# Shaping a nanobody against a Lachnoclostridium protein

The target is a nuclear transport factor 2 family protein from Lachnoclostridium: MLHTFIKDYYNTISFDRVEEWKEEALRDFFVRNAILFEYKDGIYHRKTIEEYVSEFTSLIKFHPECFEKGFQEKQVSVKIIENDIGMLVSSEYEKCYRISGKEIKEYGINNMSIVKEEGILKIACLIC

The starting binder is a nanobody: QVQLAESGGGLVQPGGSLRLSCSASGGIDGFDIIGWYRQAPGKQRELVASINLRENDKTNYADSVKGRFTISRDNVEKRVYLEMNNLKPEDTAVYYCNAVRLLADYWGQGTQVTVSS

Predicted starting complex, target first:
């Protein structure tokens, strides 16, 4: 079910302690050749799923002080368009973490194109 | 767009010294943490030294470089430096500047440091 898939995505990227991070679990949400665009500083940065996951793993590995109290992405809303050729999802989320003792809350949007691959839902494109 | 630029690498004899410099387009003051990492051939990239701009420039060093390397921030020139003294062949690597802002990290292209007689 698509709503459960999105909920599971947010649960997978979230953790209470850095030891709980499982990058392979996040990779499993994506087709192998997924296209990801990360919007930062006015620019879209195209990434493979391996680059995207590796960069987050790098943050956790090299900057554990940014994750003293874990890291959370919580779904705020979801809009779904489903038709004969695929599924489109726009999901607002709240990102929570701590840097230098200060709690940071940021809001973002995940725009997903979702397909079925061998009967399993997978993200084919993510704009975040 | 954030761009990091390293300089100061080169060839030096054992026991010698080098100073690496890192700058960012738009300056460094907006970052939370700036650090130096290195990667030798066939090895994983490792932390060398970091400076936490949100905790009064608190520094952290890898055990292998403590007492020989010093990381510092220059508020006038808006740069972060890595002073490397008493260099050893084991310090040979590509050195990368890294900066973190709001859980987005940025990497420079790296600068080669070679310690050889």
């Amino acid at each position: 079910m698509l709503h459960t898939f999105i909920k599971d995505y947010y649960n997978t990227i979230s953790f209470d302690r850095v030891e709980e991070w499982k990058e392979e679990a996040l990779r499993d949400f994506f087709v192998r050749n997924a296209i990801l665009f990360e919007y930062k500083d006015g620019i879209y940065h195209r990434k493979t799923i391996e680059e995207y996951v590796s960069e987050f793993t790098s943050l956790i590995k090299f900057h554990p002080e940014c994750f003293e109290k874990g890291f959370q992405e919580k779904q705020v809303s979801v809009k779904i368009i489903e038709n004969d050729i695929g599924m489109l999802v726009s999901s607002e989320y709240e990102k929570c973490y701590r840097i230098s003792g200060k709690e940071i809350k940021e809001y973002g949007i995940n725009n997903m194109s979702i397909v079925k691959e061998e009967g399993i839902l997978k993200i084919a494109c993510l704009i975040c | 767009q954030v761009q990091l630029a390293e300089s100061g690498g080169g060839l030096v004899q054992p026991g010698g010294s080098l100073r690496l410099s890192c700058s960012a387009s738009g300056g460094i003051d907006g970052f939370d943490i700036i650090g130096w990492y290195r990667q030798a051939p066939g090895k994983q990239r490792e932390l060398v030294a970091s400076i936490n701009l949100r905790e009064n420039d608190k520094t952290n060093y890898a055990d292998s470089v403590k007492g020989r390397f010093t990381i510092s921030r220059d508020n006038v020139e808006k740069r972060v430096y890595l002073e490397m003294n008493n260099l050893k062949p084991e310090d040979t690597a590509v050195y990368y500047c890294n900066a973190v802002r709001l859980l987005a990290d940025y990497w420079g292209q790296g600068t080669q440091v070679t310690v050889s007689s």

The site combines a helical stretch of the target, including Leu59, Phe62, His63 and Cys66, with nearby loops and strands carrying Lys40, Asp41, Tyr97, Lys102 and Glu106. Both chains are numbered sequentially, without an antibody scheme. Structures and outcomes are all computed: a score for the predicted interface, rather than an experiment, settles each comparison.

## CDR2 and the target's strands

The first mutant changes binder arginine 54 to glutamate and is superior by the score. The starting design has no reliable placement on the target, whereas the mutant docks with Glu54 in a salt bridge to target Lys102. Reversing the charge plausibly turns repulsion from that lysine into attraction. Glu54 is carried forward in the best design so far.

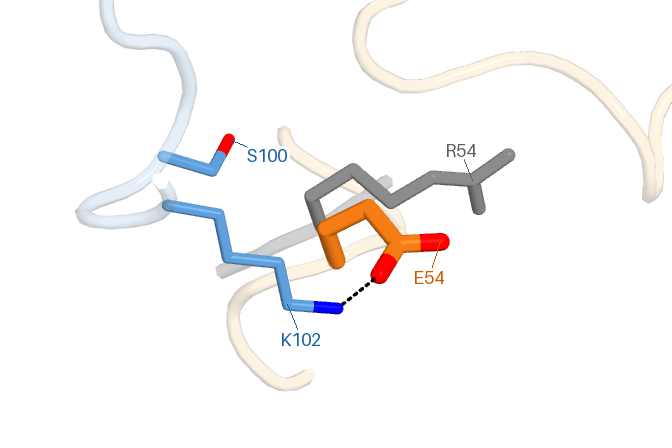
Arginine 54 to glutamate beside target Ser100 and Lys102, with the old side chain gray, the new one orange and target residues blue. In every panel, a dashed line is a polar contact in that particular model; the text goes by what most predictions agree on, which may be fewer bonds.

## CDR3 and the hydrophobic patch

Changing binder leucine 103 to glutamine gives a far inferior score. Leu103 nestles among target Leu59, Cys66, Phe67, Phe71 and Tyr97, and with glutamine the binder's placement becomes uncertain. A polar amide probably gives up hydrogen bonds to water that this greasy patch cannot replace.

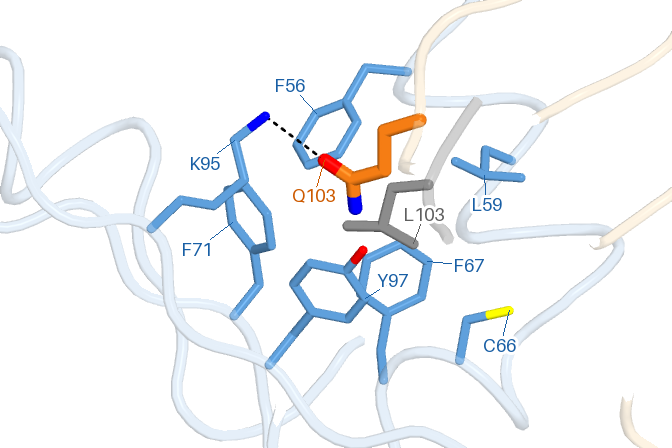
Leucine 103 to glutamine among target Leu59, Cys66, Phe67, Phe71 and Tyr97.

Next door, binder leucine 102 to isoleucine is also far inferior by the score. Leu102 rests against target Ile104, while the mutant finds no convincing arrangement. Isoleucine is just as large and nonpolar, so its branching close to the backbone may be the difficulty.

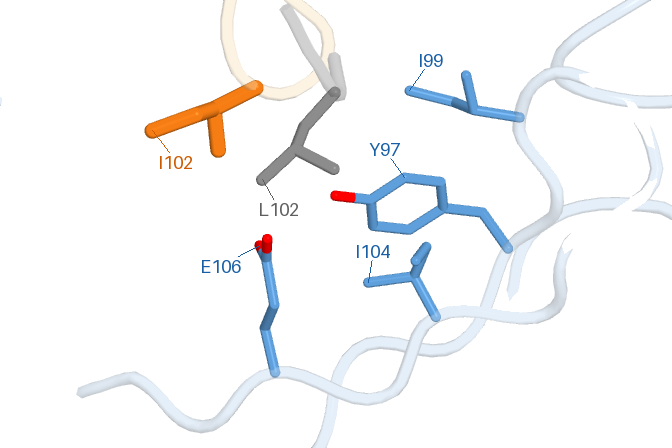
Leucine 102 to isoleucine near target Tyr97, Ile99, Ile104 and Glu106.

A mutant combining binder aspartate 32 to isoleucine, valine 100 to glutamate and tyrosine 106 to lysine is far inferior to the best design so far. Beforehand, Asp32 in CDR1 touches target Ile99, Val100 touches target His63, and Tyr106 lies against target Lys40 and Asp41, hydrogen bonding to the latter. Afterwards no dependable complex is predicted. New charges at packing positions could be costly, but no single substitution can be blamed.

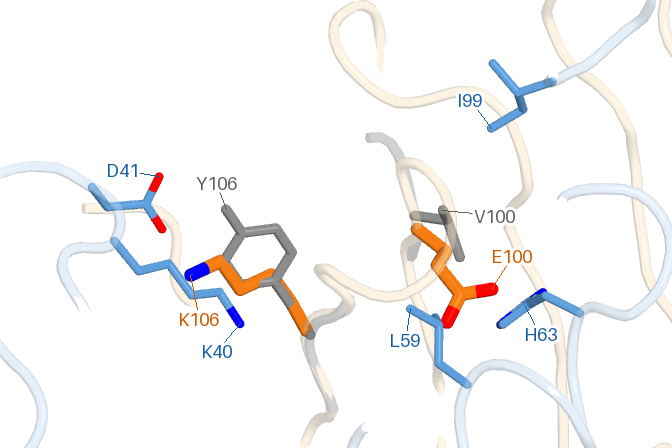
Tyrosine 106 to lysine and valine 100 to glutamate, overlaid on the earlier pose with target Lys40, Asp41, Leu59 and His63.

Together, binder valine 100 to isoleucine, leucine 103 to isoleucine and tyrosine 106 to glutamine make a far inferior mutant by the score. The original residues meet target His63, the hydrophobic patch and the Lys40 and Asp41 pair, respectively, and the mutant cannot be placed with confidence. Reshaping two aliphatic side chains while removing an aromatic ring may disturb too much packing at once.

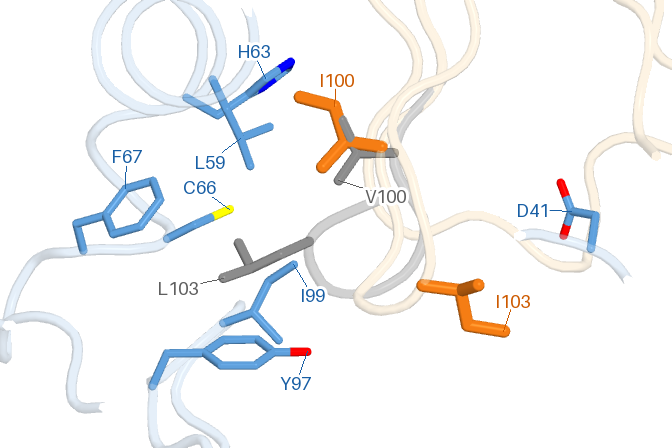
Leucine 103 to isoleucine and valine 100 to isoleucine, overlaid on the earlier pose with target Leu59, His63, Cys66, Phe67 and Tyr97.

At the base of CDR3, asparagine 98 to histidine is inferior by the score. Binder Asn98 hydrogen bonds to target His63, and the mutant's docking is uncertain. Histidine can also form hydrogen bonds, but its bulkier ring may not reproduce the amide's geometry.

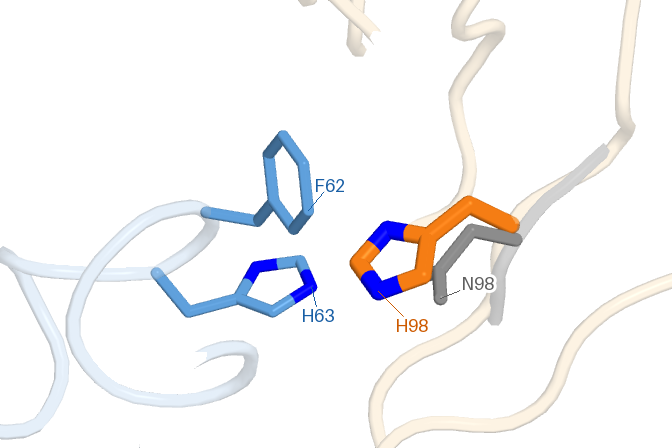
Asparagine 98 to histidine, overlaid on the earlier pose with target Phe62 and His63.

On its own, binder leucine 103 to isoleucine gives an inferior score. Leucine's fit against the hydrophobic patch gives way to an unreliable placement, suggesting that shape matters here as well as hydrophobicity. The drop is smaller than in the triple mutant containing this substitution, so the accompanying changes probably added to that loss.

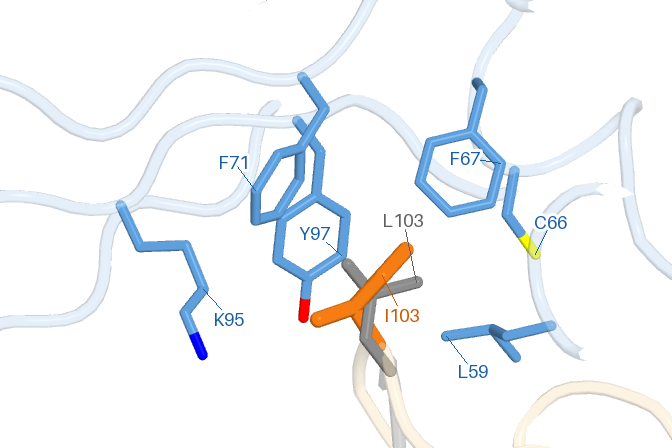
Leucine 103 to isoleucine among target Leu59, Cys66, Phe67, Phe71 and Tyr97.

The binder's leucine 102 to phenylalanine mutant is likewise inferior by the score. Where leucine contacts target Ile104, the aromatic replacement yields no trustworthy pose. More hydrophobic surface does not appear to be what this position needs.

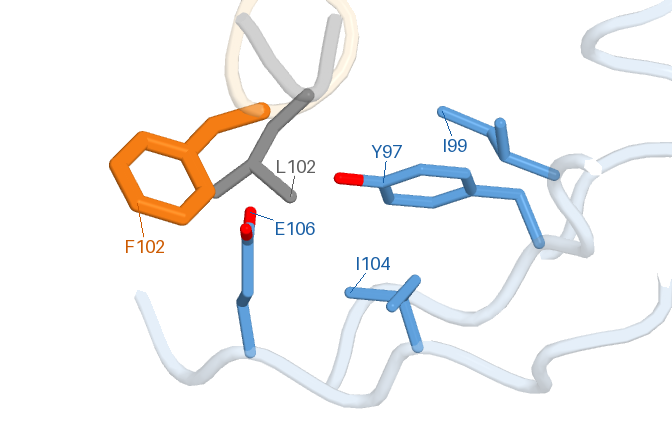
Leucine 102 to phenylalanine near target Tyr97, Ile99, Ile104 and Glu106.

With binder leucine 103 changed to asparagine, the score is far inferior. The modelled complex again becomes uncertain. Asparagine is close to leucine in shape but polar, which supports the inference that the patch around target Phe67 and Phe71 prefers a hydrocarbon side chain.

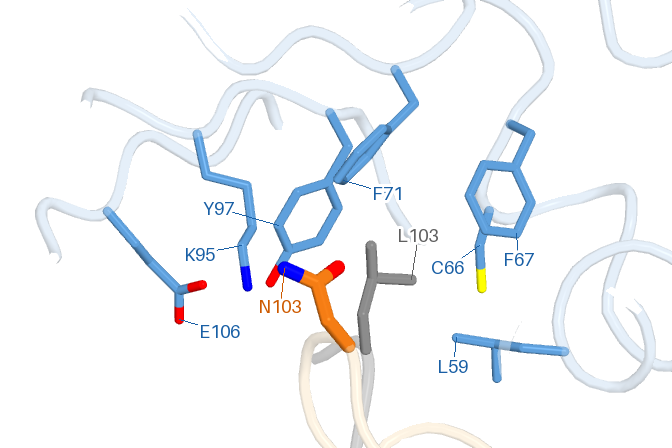
Leucine 103 to asparagine, overlaid on the earlier pose with target Leu59, Cys66, Phe67, Phe71 and Tyr97.

Changing binder leucine 102 to arginine produces a superior score. Packing against target Ile104 is exchanged for glancing contact with target Tyr97 and Glu106, and binder Gln44 loses a hydrogen bond to target Lys61. These contacts do not clearly explain the gain, although a flexible, positive side chain may suit the nearby glutamate better than the nonpolar ones do. Arg102 joins Glu54 in the best design so far.

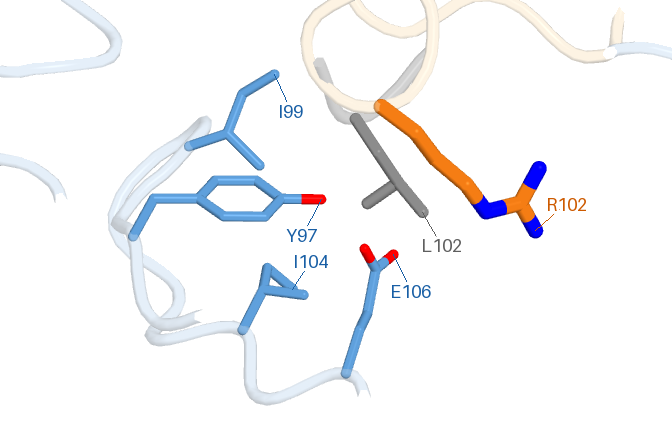
Leucine 102 to arginine near target Tyr97, Ile99, Ile104 and Glu106.

On this background, binder leucine 103 to phenylalanine is far inferior by the score. Leucine still contacts the same hydrophobic patch, but the mutant has no well-defined docking. The rigid ring may be too large for the space, consistent with a need for both nonpolar chemistry and a particular shape.

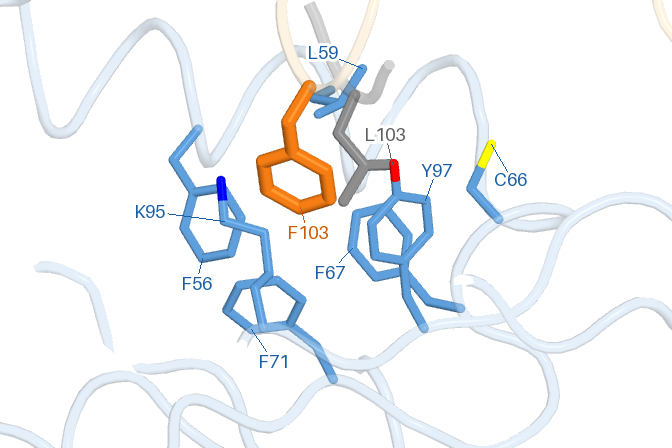
Leucine 103 to phenylalanine among target Phe56, Leu59, Cys66, Phe67, Phe71 and Tyr97.

## The CDRs along the helical face

Binder isoleucine 34 to methionine, glutamate 55 to leucine and aspartate 105 to phenylalanine are together superior by the score. Position 34 in CDR1 has no consistent target contact before or after. In CDR2, Glu55 touches target Ser100, whereas Leu55 lies against target Glu65. In CDR3, Asp105 contacts target Leu59 and His63, whereas Phe105 packs against target Glu55 and Leu59 and makes a backbone hydrogen bond to target Lys40.

The whole pose also shifts. Binder Asp32 gains a salt bridge to target Lys102, and binder Ile33 moves from target Glu65 to His63. Binder Tyr37 trades its packing and hydrogen bond with target Phe62 for a hydrogen bond to target Ser58. An aromatic ring plausibly suits target Leu59 better than a carboxylate does, but the gain cannot be assigned to one substitution. All three are carried forward.

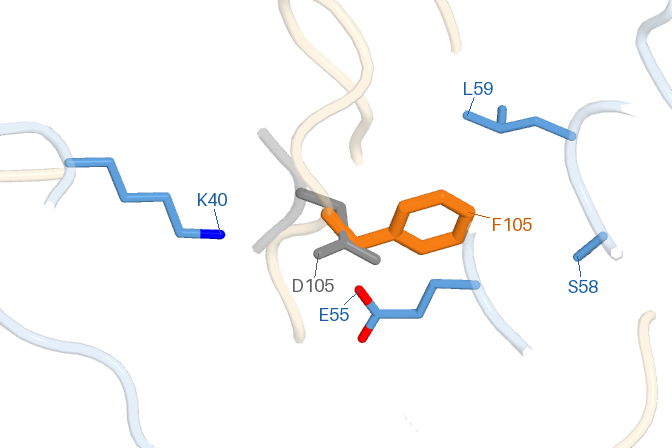
Aspartate 105 to phenylalanine, with the old binder overlaid on the new pose beside target Lys40, Glu55, Ser58 and Leu59.

Combining binder leucine 55 to arginine, valine 100 to aspartate and arginine 102 to tryptophan gives a far inferior score. In the best design so far, Leu55 touches target Glu65, Val100 now rests on target Leu59, and Arg102 now forms a salt bridge with target Glu106. The mutant has no reliable placement. Tryptophan cannot keep that salt bridge, and aspartate would put a charge beside a leucine, though the individual effects are unresolved.

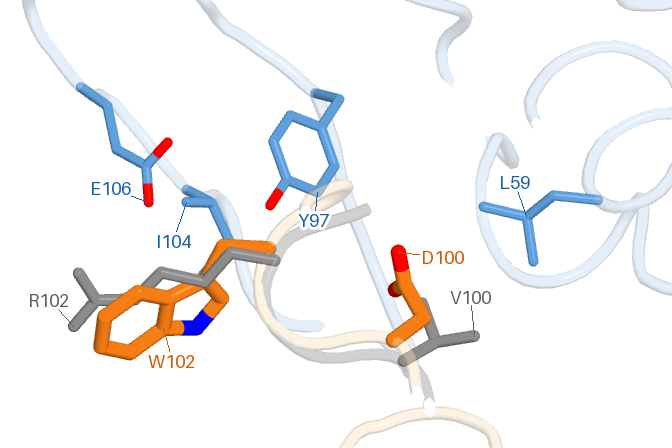
Arginine 102 to tryptophan and valine 100 to aspartate near target Leu59, Tyr97, Ile104 and Glu106.

Binder valine 100 to tryptophan is far inferior by the score. The large ring keeps valine's contact with target Leu59 and also reaches target Cys66 and Ile99, while binder Ala104 gains packing against target Lys40. However, binder Leu103 loses touch with target Cys66, and the binder's Asp32 salt bridge and Tyr37 hydrogen bond disappear. The added bulk seems to win local contacts by displacing more useful ones.

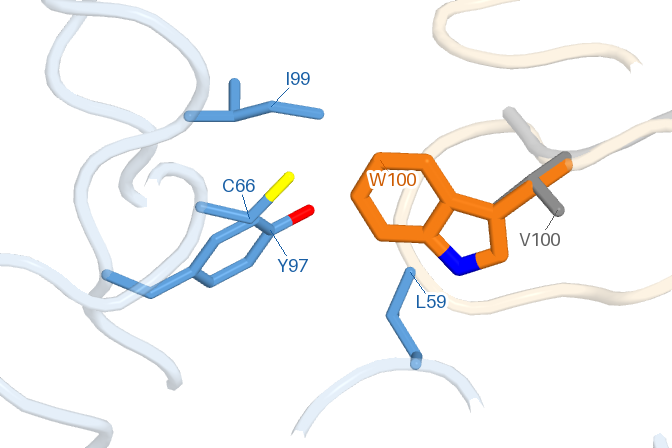
Valine 100 to tryptophan near target Leu59, Cys66, Tyr97 and Ile99.

For binder isoleucine 33 to leucine, serine 50 to isoleucine and alanine 104 to valine together, the score is far inferior. Leu33 keeps the contact with target His63, Ile50 replaces serine's hydrogen bond to that histidine with packing, and Val104 sits against target Lys40, which alanine only grazes. Binder Asn52 swaps its hydrogen bond to target Ser100 for packing against His63, and the binder's Asp32 salt bridge and Tyr37 hydrogen bond are again lost. Extra nonpolar contact apparently fails to compensate for these polar links, though no substitution is tested alone.

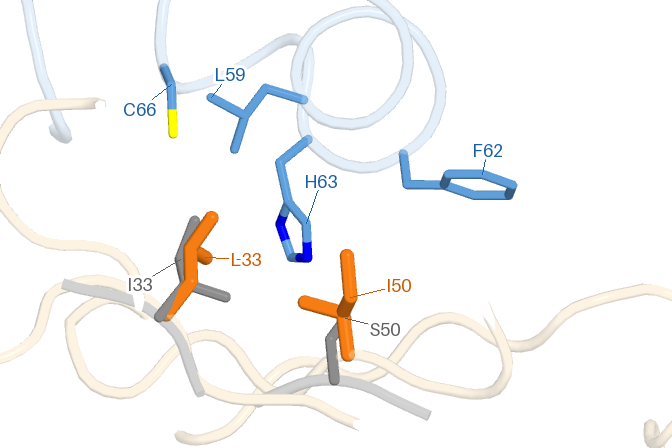
Isoleucine 33 to leucine and serine 50 to isoleucine near target Leu59, Phe62, His63 and Cys66.

## The whole interface

The best design overall carries isoleucine 34 to methionine, arginine 54 to glutamate, glutamate 55 to leucine, leucine 102 to arginine and aspartate 105 to phenylalanine. It is far superior to the start by the score, and its interface is predicted with moderate confidence.

Its sequence is: QVQLAESGGGLVQPGGSLRLSCSASGGIDGFDIMGWYRQAPGKQRELVASINLELNDKTNYADSVKGRFTISRDNVEKRVYLEMNNLKPEDTAVYYCNAVRRLAFYWGQGTQVTVSS

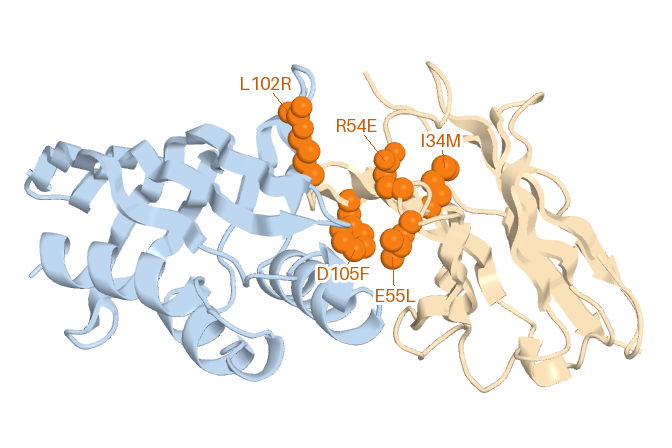
The final complex, with the target pale blue, the binder pale orange and side chains that differ from the start as orange spheres.

The predictions favor a closely fitted hydrophobic center. Binder position 103 prefers leucine against target Leu59, Cys66, Phe67, Phe71 and Tyr97. A compact valine at binder position 100 also covers target Leu59, as does Phe105, whose support comes only from a combined mutant.

Around that center, they favor complementary charges: acidic binder residues at 32 and 54 facing target Lys102, and arginines at 101 and 102 facing target Asp41 and Glu106, respectively. Binder Tyr37, Ser50, Asn52 and Tyr106 supply hydrogen bonds, and asparagine is preferred over histidine at 98.

The predictions disfavor polar, beta-branched or aromatic replacements at binder position 103, isoleucine or phenylalanine at 102, tryptophan at 100, and added packing that comes at the expense of the surrounding salt bridges and hydrogen bonds.